# A nanobody against a fungal kinase domain

The target is a protein kinase domain-containing protein from Glomeromycetes, possibly just one domain of it: MQNEIKIYKVLTNIQGKYIPKLVCYGHYEGGMSFIIGTTLVGTTLGDHITEQQKTKAIEALKAIHDHGVLHNDVRKENILINDNGNVHIIDFGMASLEDLKKKRKSFNRELLELSRLLDYYTM

The starting binder is a nanobody: QVKLEESGGGLVQAGGSLRLSCAASGSVSSLSVMGWFRQAPGKEREFVADILSDIRHTYYADSVKGRFTIYRDNYKNTVYLQMNSLKPEDTAVYYCNAEDFRRNADYWGQGTQVTVSS

Predicted structure:
Amino acid sequence: MQNEIKIYKVLTNIQGKYIPKLVCYGHYEGGMSFIIGTTLVGTTLGDHITEQQKTKAIEALKAIHDHGVLHNDVRKENILINDNGNVHIIDFGMASLEDLKKKRKSFNRELLELSRLLDYYTM
Amino acid sequence: QVKLEESGGGLVQAGGSLRLSCAASGSVSSLSVMGWFRQAPGKEREFVADILSDIRHTYYADSVKGRFTIYRDNYKNTVYLQMNSLKPEDTAVYYCNAEDFRRNADYWGQGTQVTVSS
Repeated sequence: MQNEIKIYKVLTNIQGKYIPKLVCYGHYEGGMSFIIGTTLVGTTLGDHITEQQKTKAIEALKAIHDHGVLHNDVRKENILINDNGNVHIIDFGMASLEDLKKKRKSFNRELLELSRLLDYYTM
Repeated sequence: QVKLEESGGGLVQAGGSLRLSCAASGSVSSLSVMGWFRQAPGKEREFVADILSDIRHTYYADSVKGRFTIYRDNYKNTVYLQMNSLKPEDTAVYYCNAEDFRRNADYWGQGTQVTVSS
């Protein structure tokens, strides 16, 4: 949970563009739970998406990777599309900061995972 | 299972150009990424550029960005590195690398020498 706050702060420049804006965070229920509040940015993938939406999703993950962040949980539930067709990636609970040059394999694998996932939803 | 064969290295004057080729043979249909690394005498091997098979995505080390271009010919299973505006600092053995994420396998070529004279 606190790692996710760190990741959102690293990604400050793309909040509201490719990921939700971080609004609030803190402990809840006497410190037993930690929560994160973010802006609402859309709904999960439907049964079908356009090639433009696929391109925007890949663009979003590339932007995250450009900040040295590996998402580590790329799946359908973590990709939100709004009414304008813009795409945001959510849920950085598993995310990690990595060196782009040393971890080329991990970044490439994640990008290909997203591409293959999205191909399933493209007509 | 996969063999990588580099070619196109040689001696060139500073400011010149070379094109490296890496031909992949064998079980090549599942290769996910192809790219180039280099190792200069007395230095550690360093990343140069790579290209993904399923997406039009390339990535370059800062030291070569704007001078080098990586591209792929899927019909020949060959990746190219066009090297322009070469500097003496680019002198190294250049290694082709290919990854198969499905088989969790990593393949390397023998290397090709690039020497840039001042």

The site is mostly helical. One target helix presents Arg104, Lys105, Asn108, Arg109, Leu111, Leu112, Ser115, Arg116 and Asp119. Helical Ile58 and Lys62 lie alongside, as do Leu100 and Lys101 in a loop. The nanobody meets this surface with its three binding loops, CDR1 to CDR3, and framework residue Phe47. Numbering is sequential along each chain.

All structures and effects here come from comparing computed models, and none is measured. Each step makes replacements in the current lead, initially the starting binder, and is judged against it.

## CDR1 and CDR2 along the helix

The first step changes serine 32 to asparagine in CDR1 and aspartate 54 to glutamate in CDR2, and predicted binding is improved. Both old residues only graze the target's Leu112, and both new ones rest against it. Glu54 also forms a salt bridge with the target's Arg116, plausibly thanks to its extra carbon of reach, and the binder's Arg56 gains a backbone hydrogen bond to target Lys62. The pair shares the credit and enters the current lead.

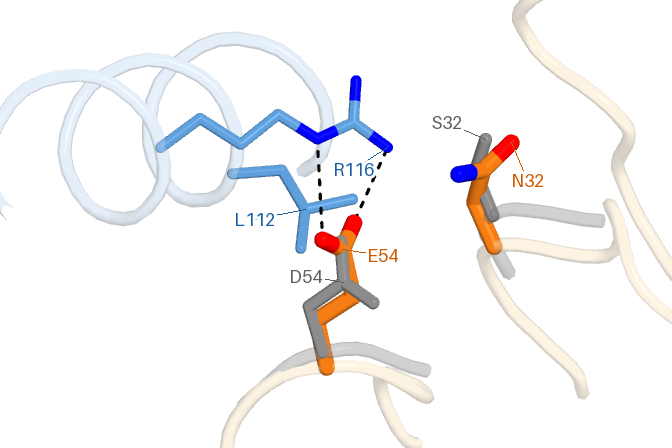
Aspartate 54 to glutamate and serine 32 to asparagine near Leu112 and Arg116, with old side chains gray, new ones orange and target residues blue. Here and below, any dashes link polar atoms that lie close in one sampled model; only those that persist from model to model count as bonds in the text.

Next come asparagine 32 to glutamine and leucine 52 to phenylalanine, and computed binding goes down sharply. In the lead, Leu52 of CDR2 nestles among the target's Asn108, Leu111 and Leu112. A rigid ring may fit poorly there, but the variant has no reliable placement, so the cause is uncertain.

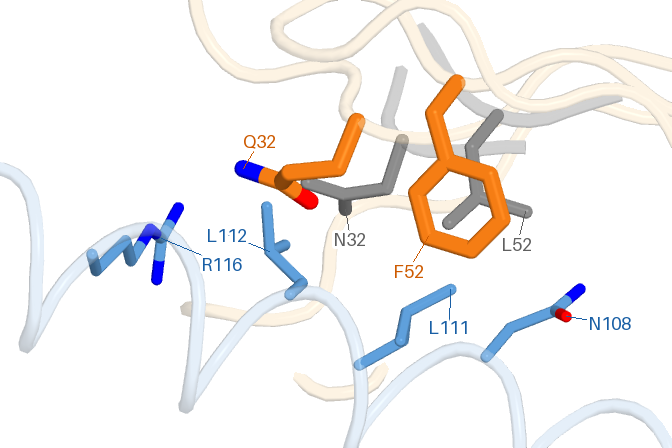
Leucine 52 to phenylalanine and asparagine 32 to glutamine, with target Asn108, Leu111, Leu112 and Arg116.

## The Arg104 end of the site

Changing tyrosine 59 to threonine in CDR2 and asparagine 104 to serine in CDR3 is computed to be unfavorable. Tyr59 lies against the target's Leu100 and Arg104, whereas the short threonine only brushes target Asn108. Binder residue 104 loses a faint contact with target Arg109. The lost packing probably outweighs the gains, which include a salt bridge from binder Glu99 to target Arg104.

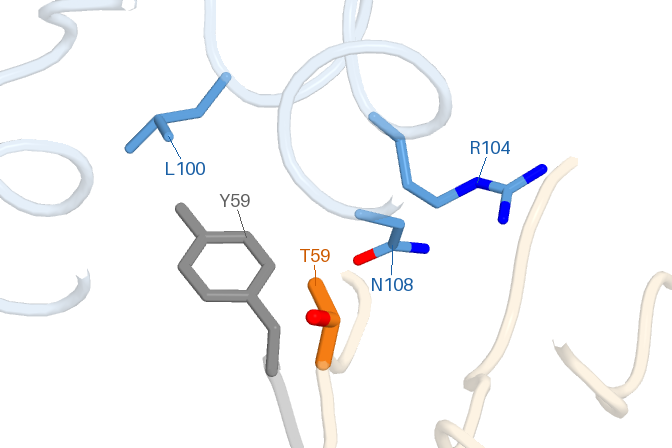
Tyrosine 59 to threonine, with target Leu100, Arg104 and Asn108.

With arginine 56 to glutamate and tyrosine 59 to leucine, predicted binding is essentially unchanged. Leu59 keeps the target's Leu100 and Arg104 and adds Lys101, suggesting that a sizable nonpolar group can stand in for the ring. Residue 56 bonds to target Lys62 through its backbone, so the bond survives the charge reversal. New salt bridges, from binder Asp62 to target Lys101 and binder Glu99 to target Arg104, bring no net gain. The lead stays.

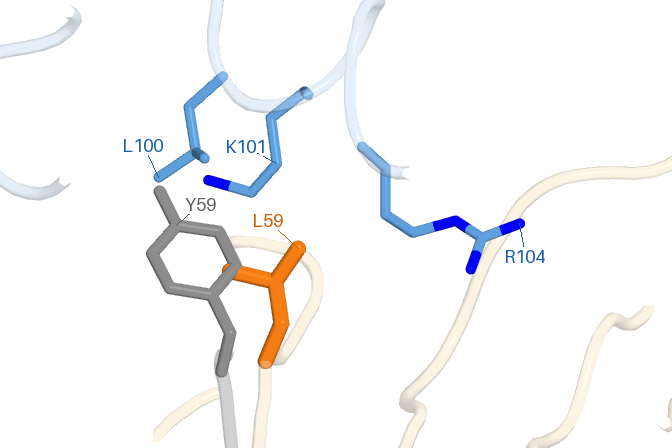
Tyrosine 59 to leucine, with target Leu100, Lys101 and Arg104.

## Nonpolar contacts in the binding loops

The following step takes isoleucine 55 to valine in CDR2 and phenylalanine 101 to leucine in CDR3, and the design is predicted to bind better. Val55 keeps the target's Ile58, lets go of Leu111 and takes over from binder Arg56 the backbone hydrogen bond to Lys62. Leu101 still touches the target's Lys105, Asn108 and Leu112, but trades packing against Arg109 for a backbone hydrogen bond to it. Smaller side chains may let the loops settle closer, although binder Glu54 now sits near the like-charged target Asp119. Both replacements are carried forward.

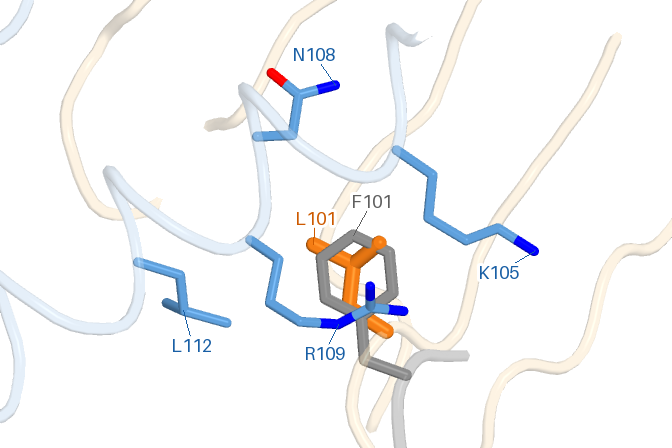
Phenylalanine 101 to leucine, with target Lys105, Asn108, Arg109 and Leu112.

Valine 33 to threonine in CDR1, with leucine 101 to phenylalanine, leaves computed binding about level. Threonine resembles valine in shape and likewise touches the target's Asn108. Phe101 keeps the backbone bond to target Arg109, so that bond does not require leucine. Elsewhere, binder Val55 gains target Leu112, while binder Asn32 loses it and binder Asp106 loses a salt bridge to target Lys105. The lead is retained.

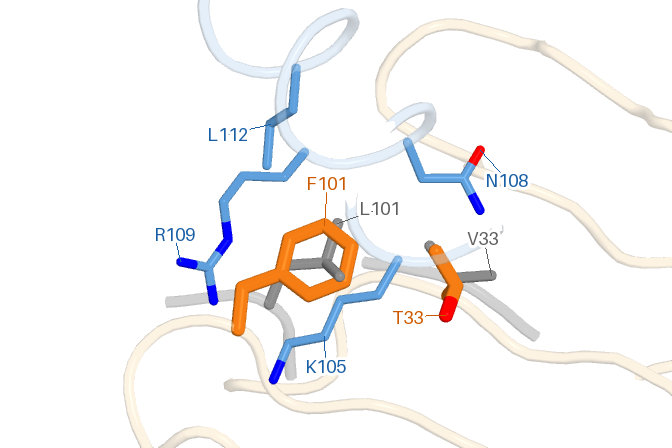
Leucine 101 to phenylalanine and valine 33 to threonine, with target Lys105, Asn108, Arg109 and Leu112.

## Around Asn108 and Leu111

Replacing leucine 52 with serine and histidine 57 with phenylalanine, both in CDR2, is predicted to impair binding severely. The lead's Leu52 covers the target's Asn108 and Leu111, but serine makes no lasting contact. His57 touches the target's Lys62 and Leu111, while phenylalanine touches Lys62 and Ile58. Both positions thus abandon Leu111, a likely reason for the drop.

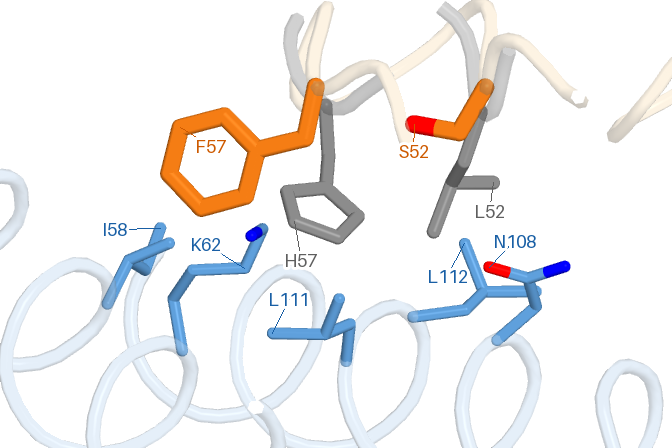
Histidine 57 to phenylalanine and leucine 52 to serine, with target Ile58, Lys62, Asn108, Leu111 and Leu112.

A variant with valine 33 to phenylalanine and leucine 52 to serine is predicted to bind far worse. Both original residues lean on the target's Asn108, and enlarging one evidently does not make up for shrinking the other. The modelled complex is too uncertain to read new contacts from.

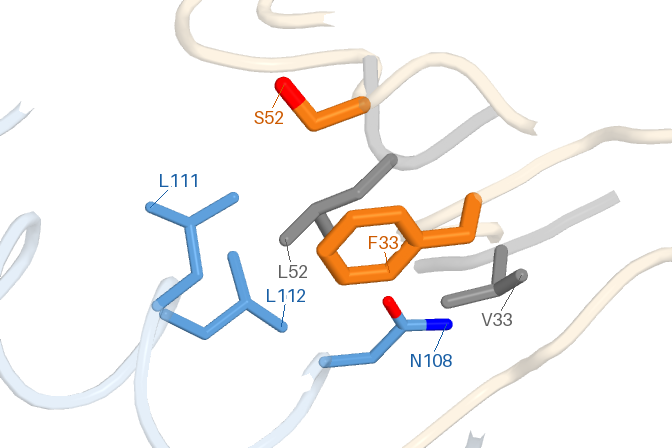
Valine 33 to phenylalanine and leucine 52 to serine, with target Asn108, Leu111 and Leu112.

For aspartate 50 to glutamine in CDR2, plus leucine 52 to threonine, computed binding falls steeply. Asp50 forms a salt bridge with the target's Arg104 and a hydrogen bond with Asn108. Neutral glutamine hydrogen-bonds to both but gives up the charge pairing. Thr52 finds no consistent partner, and binder Leu101 and Asn104 lose target Lys105. Either replacement could be responsible.

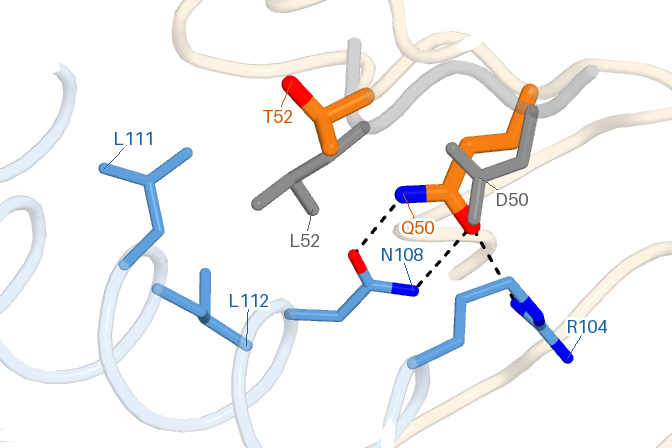
Aspartate 50 to glutamine and leucine 52 to threonine, with target Arg104, Asn108, Leu111 and Leu112.

Histidine 57 to tyrosine together with tyrosine 59 to aspartate is computed to be strongly unfavorable. Like phenylalanine, Tyr57 exchanges the target's Leu111 for Ile58. Asp59 leaves the target's Leu100 and Arg104 for a salt bridge with Lys62. Even on this positively charged surface, an added ion pair appears to be poor payment for lost packing.

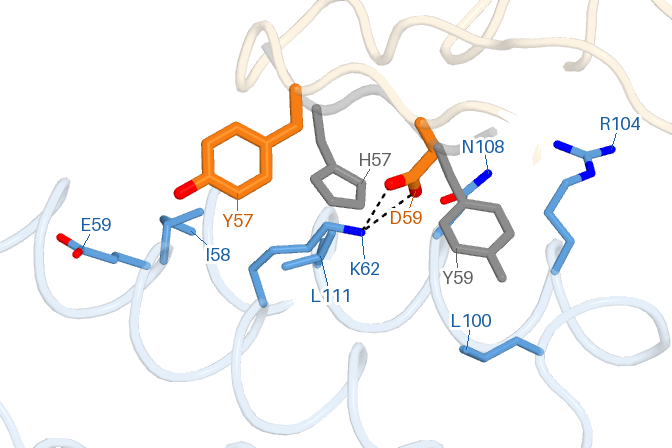
Histidine 57 to tyrosine and tyrosine 59 to aspartate, with target residues including Ile58, Lys62, Leu100, Arg104 and Leu111.

## Leu112 and the flanks of the helix

When asparagine 32 goes to leucine and glutamate 99 to histidine in CDR3, predicted binding is greatly reduced. Asn32 touches the target's Leu112, and Glu99 only skims target Lys105. Leucine might seem a natural partner for Leu112, while histidine removes a negative charge near a basic patch. With no dependable model of the complex, the contacts cannot explain the result.

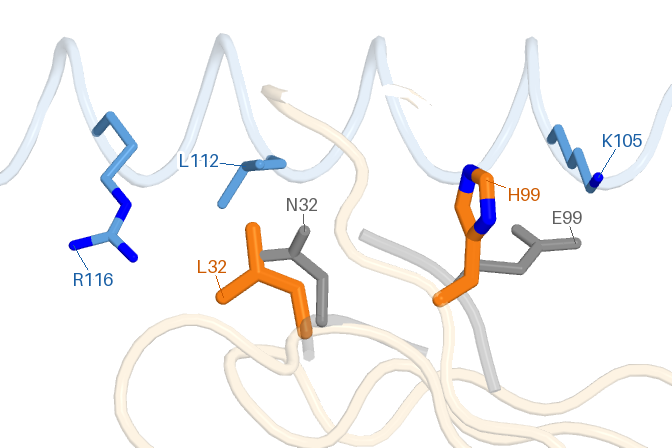
Asparagine 32 to leucine and glutamate 99 to histidine, with target Lys105, Leu112 and Arg116.

Asparagine 32 to serine and valine 55 to serine make computed binding go down markedly. The lead's side chains touch the target's Leu112 and Ile58, respectively, and serine offers such greasy partners little surface. That reading is tentative, since the variant settles into no convincing position.

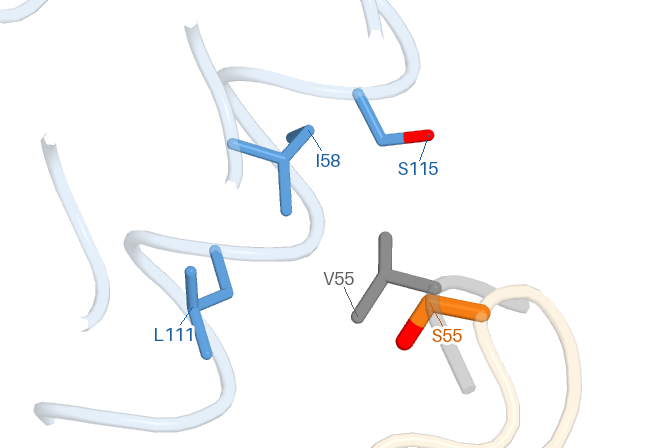
Valine 55 to serine, laid onto the earlier design's pose, with target Ile58, Leu111 and Ser115.

The pairing of leucine 52 to serine with glutamate 54 to asparagine is predicted to impair binding heavily. Asparagine would avoid repulsion from the target's Asp119, but cannot form the salt bridge with Arg116. Ser52 again strips away nonpolar bulk beside target Leu111. The binder's placement is uncertain, so these remain inferences.

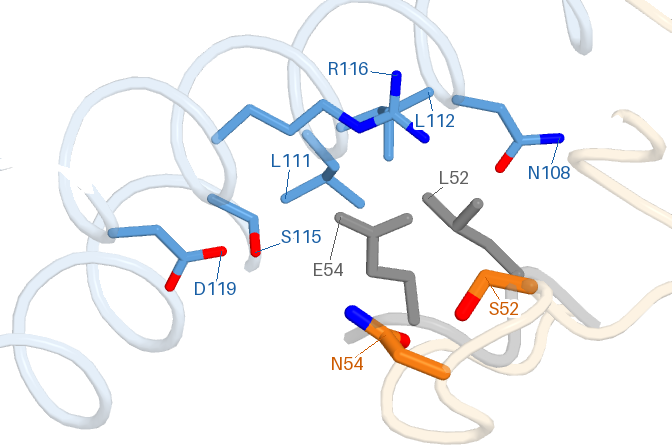
Glutamate 54 to asparagine and leucine 52 to serine, laid onto the earlier design's pose, with target residues including Leu111, Leu112, Arg116 and Asp119.

## CDR2 beside Ile58 and Lys62

With valine 33 to isoleucine and histidine 57 to alanine, the nanobody is predicted to bind much worse. Alanine may be too short to reach the target's Lys62 and Leu111, or isoleucine may crowd target Asn108. No trustworthy arrangement emerges to tell which.

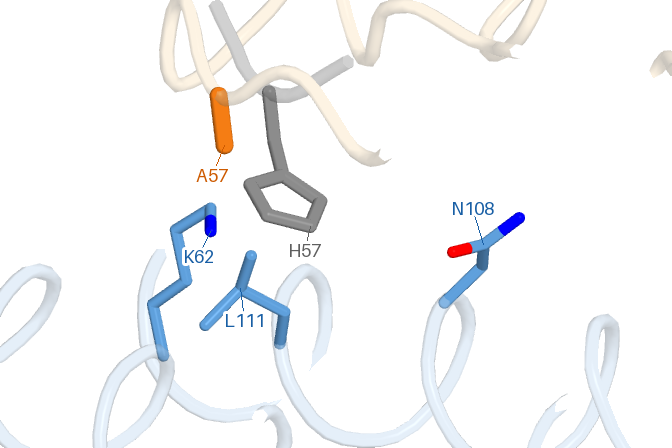
Histidine 57 to alanine, with target Lys62, Asn108 and Leu111.

After histidine 57 to valine and aspartate 106 to asparagine in CDR3, predicted binding hardly moves. Val57 preserves the contacts with the target's Lys62 and Leu111, suggesting that this position depends more on fit than on histidine's chemistry. Asn106 loses the salt bridge to target Lys105 at no apparent net cost. Neither replacement is kept.

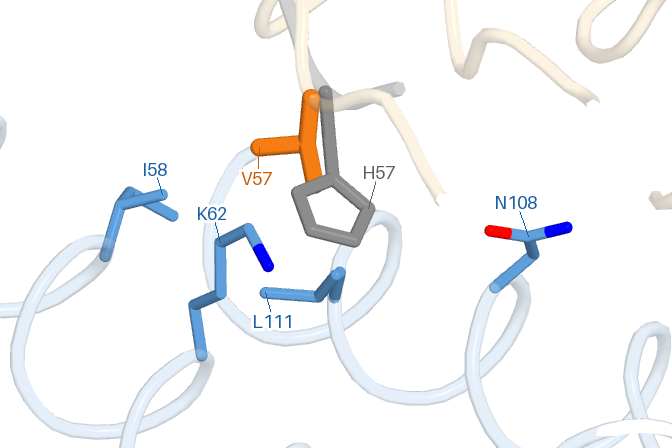
Histidine 57 to valine, with target Ile58, Lys62, Asn108 and Leu111.

Valine 55 to proline with tyrosine 59 to arginine is computed to be unfavorable. Pro55 touches the target's Ile58, Leu111 and Ser115, while the backbone bond to Lys62 passes back to binder Arg56. Arg59 gives up the target's Leu100 and Arg104 for a hydrogen bond to Asn108. Binder Glu54 also leaves the target's Leu112 and Arg116 for Lys54 and Ser115, so CDR2 seems to have shifted to a poorer fit.

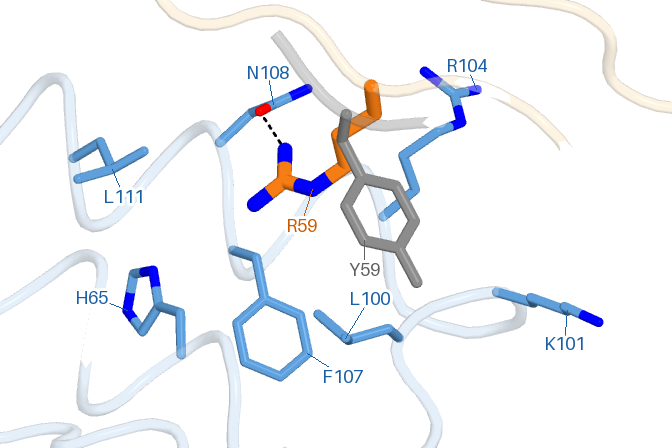
Tyrosine 59 to arginine, with target residues including Leu100, Lys101, Arg104 and Asn108.

## The Arg116 end of the site

Taking glutamate 54 to aspartate and valine 55 to leucine sends computed binding down a long way. The shorter acid may fall short of the target's Arg116, and leucine branches differently from valine beside target Ile58. The complex cannot be modelled with confidence, and because the starting binder also has Asp54, that residue alone is an unlikely full explanation.

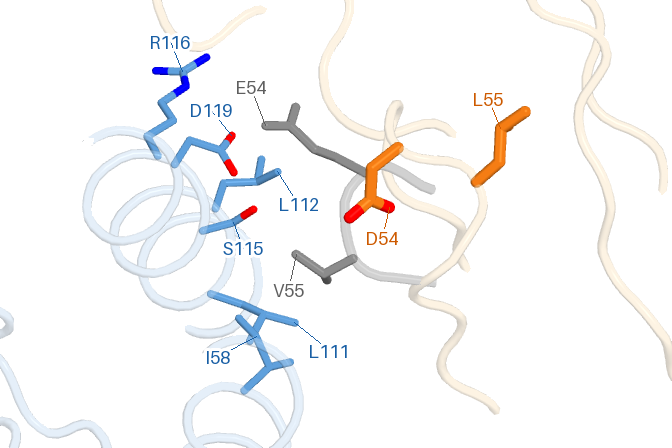
Glutamate 54 to aspartate and valine 55 to leucine, with target residues including Ile58, Leu112, Arg116 and Asp119.

Arginine 56 to asparagine in CDR2 and arginine 102 to proline in CDR3 are together predicted to improve binding. Residue 56 only grazes the target's Lys62, before and after. Arg102 sits near the like-charged target Arg116, whereas proline removes that repulsion and lays its ring against target Leu112. The contacts point to position 102, though the two are not tested apart. This becomes the current lead.

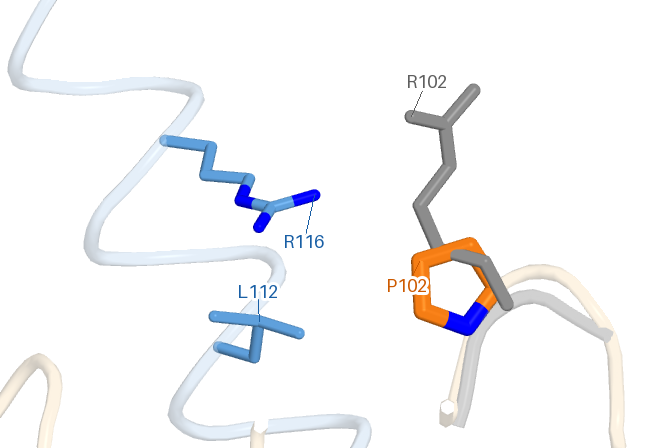
Arginine 102 to proline, with target Leu112 and Arg116.

## The whole interface

That lead is the best design overall, carrying Asn32, Glu54, Val55, Asn56, Leu101 and Pro102. It is predicted to bind far better than the start, with a confidently modelled interface.

Its sequence is: QVKLEESGGGLVQAGGSLRLSCAASGSVSSLNVMGWFRQAPGKEREFVADILSEVNHTYYADSVKGRFTIYRDNYKNTVYLQMNSLKPEDTAVYYCNAEDLPRNADYWGQGTQVTVSS

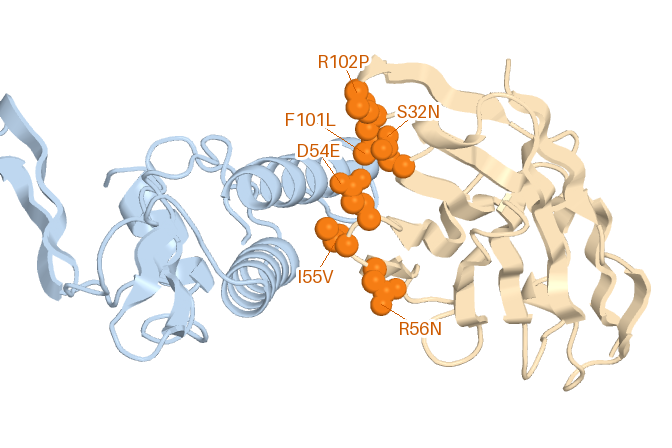
The final complex, with the target pale blue, the binder pale orange and side chains that differ from the start as orange spheres.

## What this target wants

The predictions favor close nonpolar cover for the target's Leu111 and Leu112. Binder Leu52 and a histidine or valine at 57 cover Leu111, while Asn32, Glu54, Leu101 and Pro102 gather around Leu112. Phenylalanine also serves at 101. Nearby, the models favor valine or threonine at 33 against target Asn108, valine at 55 against target Ile58, and tyrosine or leucine at 59 against the target's Leu100 and Arg104, with binder Phe47 alongside.

Acids are favored where they complement that packing: binder Asp50 with target Arg104, and binder Glu54 with target Arg116. The salt bridge from binder Asp106 looks dispensable.

The predictions argue against replacing Leu52, against alanine or six-membered rings at 57, against short or charged residues at 59, and against a positive charge at 102. Because replacements always come in pairs, these are patterns rather than isolated effects. Across them, extra salt bridges do not make up for lost nonpolar fit in predicted binding.